# Side-chain swaps in a minibinder against quinol monooxygenase

The target is quinol monooxygenase.

Target sequence: MSDSVVAVVTFRPLPGRGPEVVELLAPIIAGVHEEPGCLLYALNEASDGSFWFVEKWATAADAERHSRSSPALPVLAERLSPLLEGVPVIVQGVAHPLGDPVKGAL

Starting binder sequence: MKILEKAEKIIEEALKKYPNSVNLKLLAFIIVMLKHAGAGIDSPFYEKRKKYLIKKNPKFKEFFKAVEKGEFSEEDIEEILKKIKK

Structure prediction before any mutation:
């Protein structure tokens, strides 16, 4: 069964480098939005300076294609990695839409 | 346990010791990507990322040789990572 895939990717820019990370990510995010099956690819910032993406992909195949073949990924590795503390943490799974079908689903 | 998962843990410890190393951050980022993609050391996707890294910095070659043996001590990898961290 082809269920949608959701992911959260958390990372932390070096102190003071948050605005630079946002500027770097803007064109990259726009490109990812054009990839097949991308339903959500949204950047969020916490008050402590950490960031996270919330992602939704229409099928597992779409998420897999992104993770293996997206032209964004080598750019992120080269340009984003030096701006971060440590490495991103990725949690990926399937949704459990409960309650209201709009409010309870990504 | 997959060989990349063991390598990832050792790289994470190295990053705690050398948190400002651009080379270790790049290596760690790519290992996270490979793990997330489910790309074993036999996959074409793994080879693509390995070639990219070695082209950027030949010091990565010894890391991949060690990982591809399938048996490596934590100390062997740590010694290689010390060379890469520069």
């Amino acid at each position: 069964m082809s269920d949608s895939v959701v992911a959260v990717v958390t990372f932390r820019p070096l102190p003071g480098r948050g605005p630079e990370v946002v500027e770097l990510l803007a064109p990259i995010i726009a490109g990812v939005h054009e990839e097949p099956g991308c339903l959500l690819y949204a950047l969020n910032e916490a008050s402590d300076g950490s960031f996270w993406f919330v992602e939704k992909w229409a099928t597992a195949a779409d998420a897999e294609r992104h993770s293996r073949s997206s032209p964004a990924l080598p750019v992120l590795a080269e340009r984003l990695s030096p701006l971060l503390e440590g490495v991103p943490v990725i949690v990926q799974g399937v949704a459990h839409p409960l309650g209201d079908p709009v409010k309870g689903a990504l | 346990m997959k060989i990349l998962e063991k390598a990832e843990k050792i790289i994470e410890e190295a990053l705690k010791k050398y948190p400002n190393s651009v080379n270790l951050k790049l290596l760690a980022f790519i290992i996270v990507m490979l793990k997330h993609a489910g790309a074993g050391i036999d996959s074409p996707f793994y080879e693509k990322r390995k070639k990219y890294l070695i082209k950027k910095n030949p010091k990565f070659k010894e890391f991949f040789k060690a990982v591809e043996k399938g048996e490596f001590s934590e100390e062997d990898i740590e010694e290689i990572l010390k060379k890469i961290k520069k």

All structures and binding outcomes described here are computed predictions, and none has been measured.

## Variant 1: M33V

Binder M33, on helix 2, rests against target L73. Following M33V, predicted binding to the target is reduced, so the starting sequence remains the working design. V33 only grazes target S67 and L73, which suggests that the short, branched side chain lacks the reach of methionine.

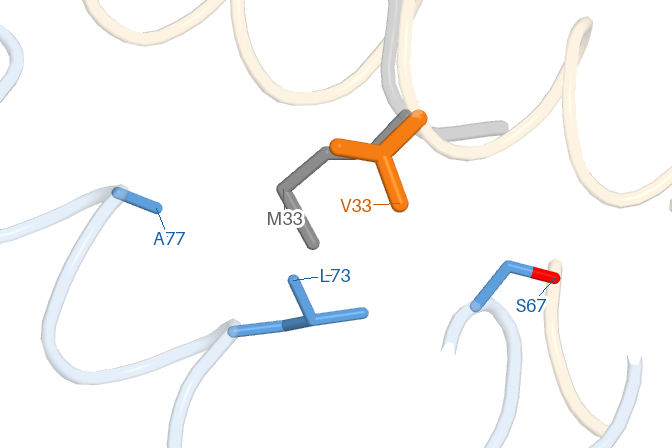
M33V near target S67, L73 and A77, with the old side chain in gray, the new one in orange and target residues in blue. Each close-up shows one of several predicted models, with close polar atoms joined by dashes; some don't hold up in repeat predictions, and the text doesn't count them.

## Variant 2: L26E

Binder L26, also on helix 2, lies against target A77. Predicted affinity following L26E turns out much lower, and the swap is dropped. The variant has no reliable modelled placement, so contacts cannot explain the loss. A charge beside a nonpolar alanine may be more than this particular design can absorb.

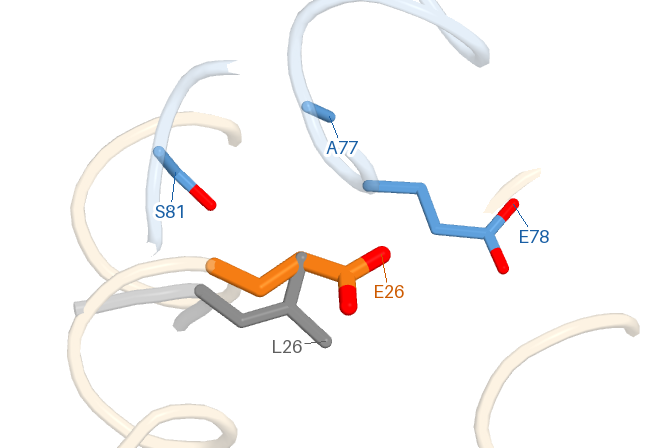
L26E with target A77, E78 and S81.

## Variant 3: M33L+H36R

On binder helix 2, M33 touches target L73, while H36 contacts target I90 and Q92 and hydrogen-bonds to the latter. Modelled binding with M33L+H36R holds at about the same level, and the working design is left as it is.

L33 keeps the contact with target L73. R36 retains the hydrogen bond to target Q92, lies against S67 and I90, and forms a salt bridge with E55. Contacts also shift around binder K25 and F29. The pair appears tolerated, although one swap could be offsetting the other.

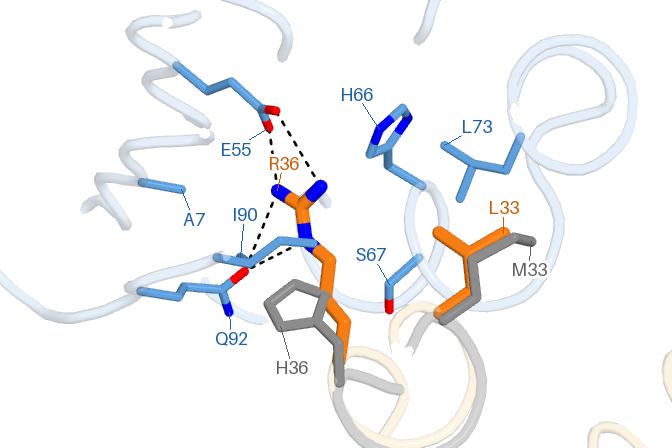
M33L+H36R with target E55, S67, L73, I90 and Q92 among the residues shown.

## Variant 4: I11A+E79K

Binder I11 lies on helix 1 and E79 on helix 5, and neither touches the target consistently. With I11A+E79K, the binder is expected to bind more tightly, and both swaps enter the working design.

The new residues also lack persistent contacts, but binder L15 now meets target G86, and binder K25 meets target S81. An indirect effect through helix packing or overall charge is plausible, though neither swap can be credited alone.

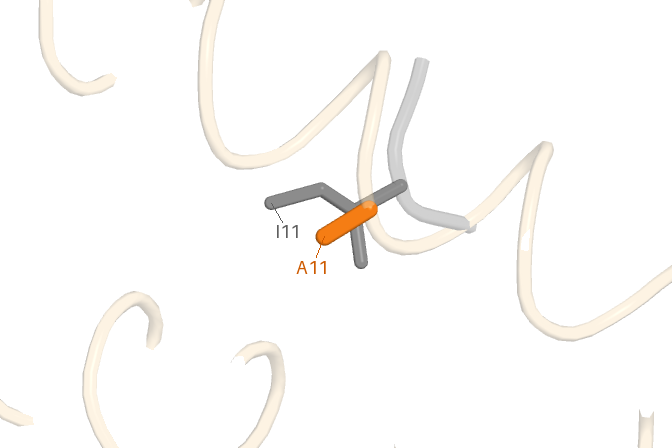
I11A, with no target residue near enough to be drawn.

## Variant 5: F29L+V32I

Binder F29, on helix 2, sits among target L76, A77, L80, S81, L84 and P88. One turn along, V32 touches target V87 and I90. The F29L+V32I change seems to hurt predicted binding badly and is set aside.

L29 reaches only target A77 and P88, and I32 only V87. Binder K25 loses its hydrogen bond to the target P82 backbone, while binder R49 picks up target P74. Poorer filling of the hydrophobic patch without the aromatic ring is a likely cause, but V32I may contribute.

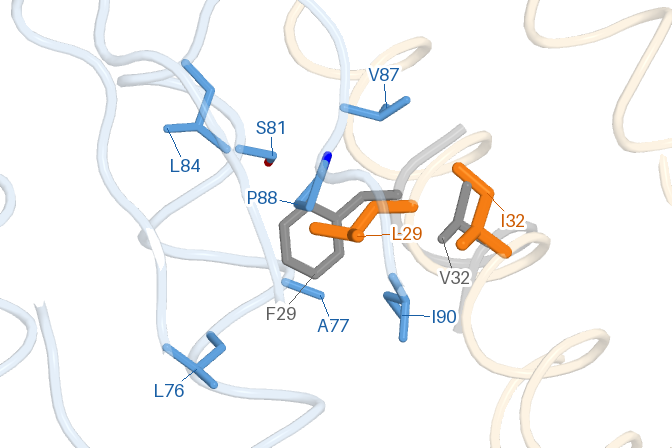
F29L+V32I with target L76, A77, S81, L84, V87, P88 and I90.

## Variant 6: L15F

Binder L15, on helix 1, touches G86 in a target loop. Following L15F, computed binding is reduced, and leucine stays. F15 spreads across target L84, E85, G86 and V87, so lost contact does not account for the result. A rigid ring may fit this loop less comfortably than leucine.

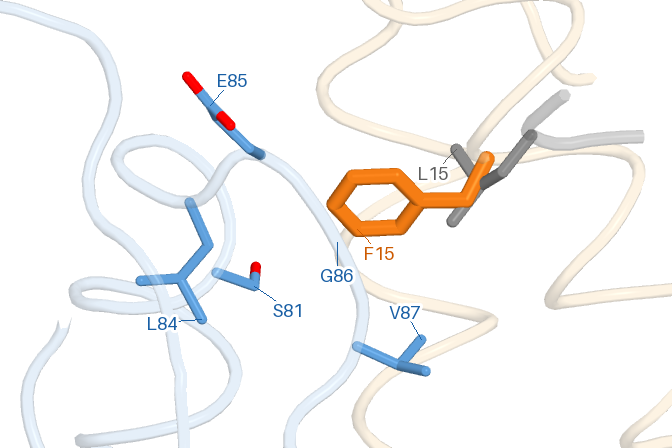
L15F with target S81, L84, E85, G86 and V87.

## Variant 7: L15Y

L15Y replaces the same binder leucine, which touches target G86, with a hydroxyl-bearing ring. Predicted affinity following this swap turns out lower, and it is not kept.

Y15 covers the same loop residues as F15 and hydrogen-bonds to the backbone of target S81 and L84. Binder R49 also gains a hydrogen bond to the target R68 backbone. These additions leave the decline unexplained, although the two aromatic variants together suggest that bulk carries a cost here.

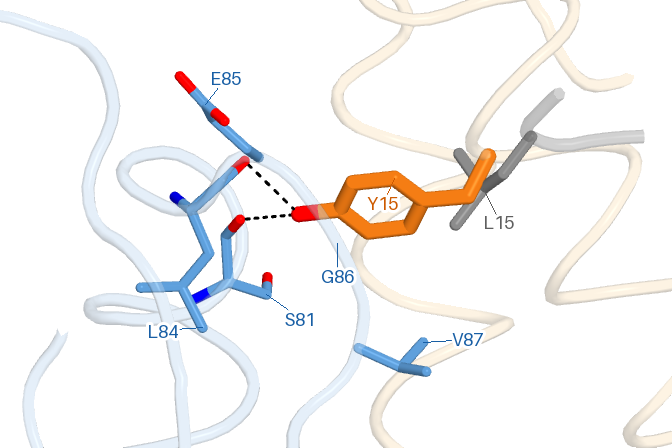
L15Y with target S81, L84, E85, G86 and V87.

## Variant 8: K25R+L26M

Binder K25, on helix 2, contacts target S81 and hydrogen-bonds to the backbone of P82 and L84. Its neighbor L26 touches target A77. Modelled binding with K25R+L26M worsens sharply, and the pair is discarded.

R25 lies against target L14, S81 and P82 and keeps the hydrogen bond to P82, but loses the one to L84. M26 still touches target A77. Lysine's compact amino group may suit these backbone carbonyls better than arginine's broad, flat end, though the methionine could share the blame.

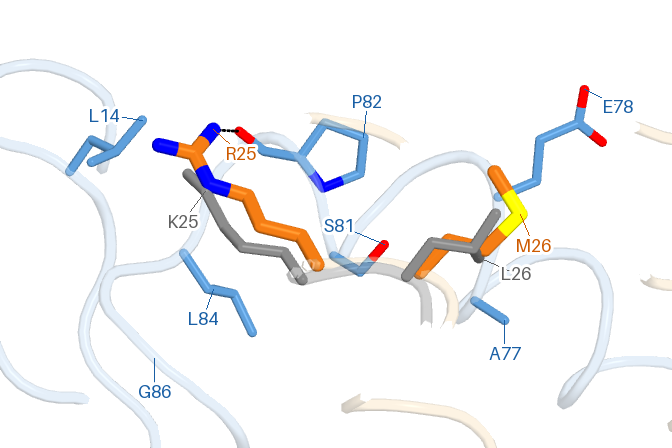
K25R+L26M with target L14, A77, E78, S81, P82, L84 and G86.

## Variant 9: L26F

L26F places a ring where the binder leucine meets target A77. With this swap, the binder is expected to bind far less tightly, so L26 is retained.

F26 touches target A77 and E78, and binder R49 gains target P74. However, binder L15 loses target G86 and binder K25 loses target S81, the contacts that arrived with I11A+E79K. The ring probably needs more room than is available and shifts the binder.

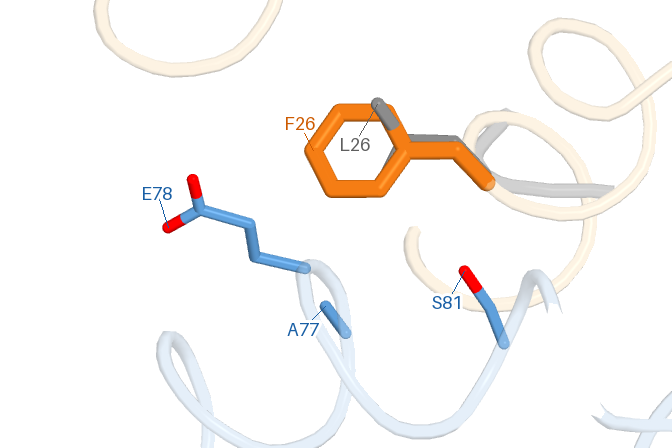
L26F with target A77, E78 and S81.

## Variant 10: V22L+R49I

Binder V22, on helix 2, rests on target P82, while R49, on helix 3, only brushes target R68, L73 and P74. The V22L+R49I change seems to hurt predicted binding and is not adopted. L22 still meets target P82, and I49 has no lasting contact with the target. These small differences do not show which swap is responsible, or why.

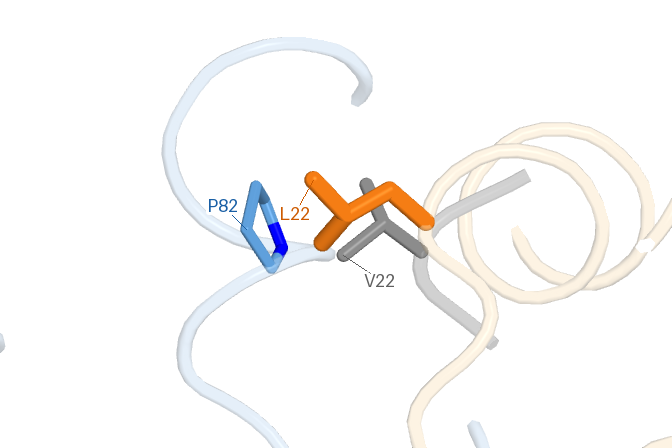
V22L with target P82.

## Variant 11: F45E

Binder F45, on helix 3, leans against target R68. Following F45E, predicted binding is enhanced, and the swap joins I11A+E79K in the working design. E45 stays against target R68 and adds a salt bridge to it. The gain probably comes from giving the positively charged arginine a complementary partner while preserving the existing contact.

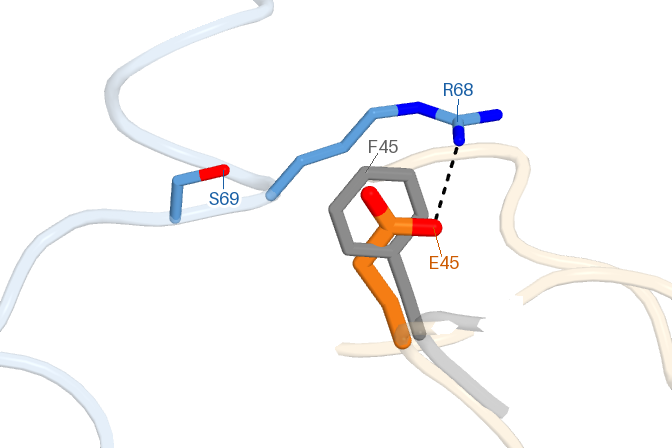
F45E with target R68 and S69.

## Variant 12: F29L+V32F

Binder F29 still occupies the patch formed by target L76, A77, L80, S81, L84 and P88, and binder V32 touches target V87. Computed affinity following F29L+V32F turns out lower, and neither swap is kept.

F32 extends along target V87, P88, V89 and I90, and binder M33 gains target A77, but L29 loses target L76, L80 and L84. Both variants containing F29L give up these leucines, which points to the ring's importance without isolating it.

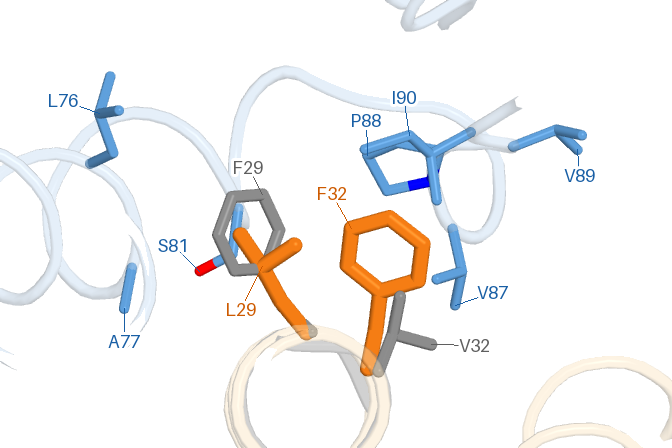
F29L+V32F with target L76, A77, S81, V87, P88, V89 and I90.

## Variant 13: A37W

Binder A37, at the end of helix 2, sits against target S67 and R68, and its backbone hydrogen-bonds to R68. Predicted binding with A37W worsens greatly, so alanine stays.

W37 touches the same target residues, but its hydrogen bond goes to the S67 backbone. Binder G38 loses its own backbone hydrogen bond to target R68, and binder F29 parts from target L80 and L84. The large indole likely acts as a wedge, disturbing contacts well along the helix.

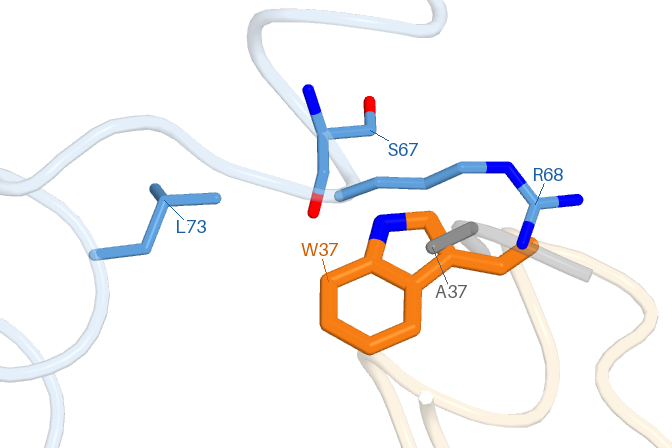
A37W with target S67, R68 and L73.

## Variant 14: I30K

Binder I30, on helix 2, contacts target A77. With I30K, the binder is expected to bind much less tightly, and the swap is rejected. The modelled complex is too uncertain for new contacts to be assigned. A long, charged side chain may be hard to accommodate against this nonpolar spot.

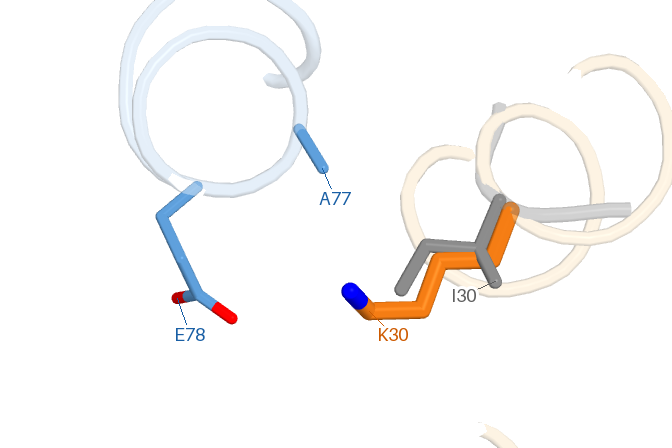
I30K with target A77 and E78.

## Variant 15: L26E

L26E is now applied to the working design carrying I11A+F45E+E79K, in which binder L26 still touches target A77. The change seems to do almost nothing to predicted binding and is not carried forward.

E26 keeps the contact with target A77. The same swap causes a large predicted loss in the starting design, so its effect depends on the rest of the sequence. Firmer anchoring elsewhere may let the binder tolerate it.

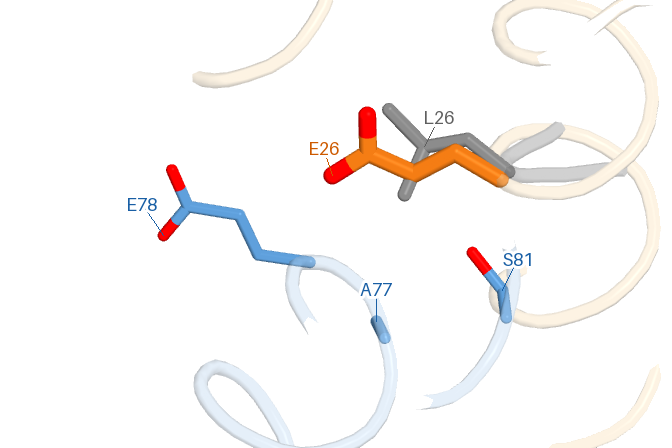
L26E beside target A77, E78 and S81.

## Variant 16: I30T

I30T puts a smaller, polar residue where the binder isoleucine meets target A77. Following this swap, predicted binding is essentially unaltered, and the working design keeps I30. T30 only skims target A77. Close packing here therefore seems dispensable, and the loss with lysine more likely reflects its charge or length.

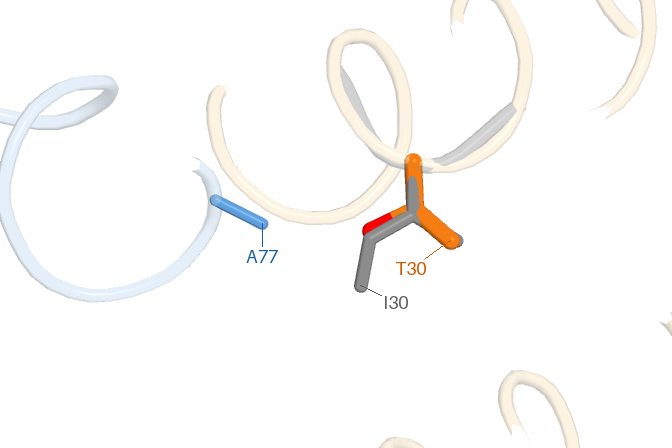
I30T with target A77.

## The final design and what the target favors

The best design carries I11A+F45E+E79K. Its interface is modelled with confidence, and it is predicted to bind far better than the starting design.

Final binder sequence: MKILEKAEKIAEEALKKYPNSVNLKLLAFIIVMLKHAGAGIDSPEYEKRKKYLIKKNPKFKEFFKAVEKGEFSEEDIEKILKKIKK

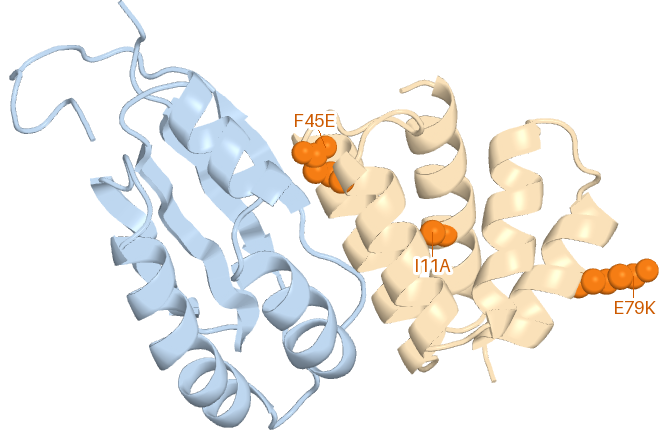
The final complex, with the target in pale blue, the binder in pale orange and the side chains that differ from the start as orange spheres.

The predictions favor an interface carried by binder helix 2. At its center, an aromatic F29 covers the patch around target L76, L80, L84 and P88. Binder K25 hydrogen-bonds to the backbone of target P82 and L84, binder V32 meets target V87, and position 33 favors a nonpolar side chain long enough to reach target L73. Position 36 supplies a hydrogen bond to target Q92.

Around target R68, the predictions favor a small residue at binder position 37, backbone hydrogen bonds from positions 37 and 38, and glutamate at 45. Binder K56 provides another salt bridge, to target E78, though no variant tests it. Away from the interface, I11A+E79K is favored as a pair.

The predictions argue against aromatic bulk at binder positions 15, 26 and 37, lysine at 30 and valine at 33. They also disfavor K25R+L26M, V22L+R49I and both pairs that remove F29, while glutamate at 26 is tolerated only in the improved design. Added contact alone is a poor guide: this target appears to favor side chains that fit the available space and complement the local charge.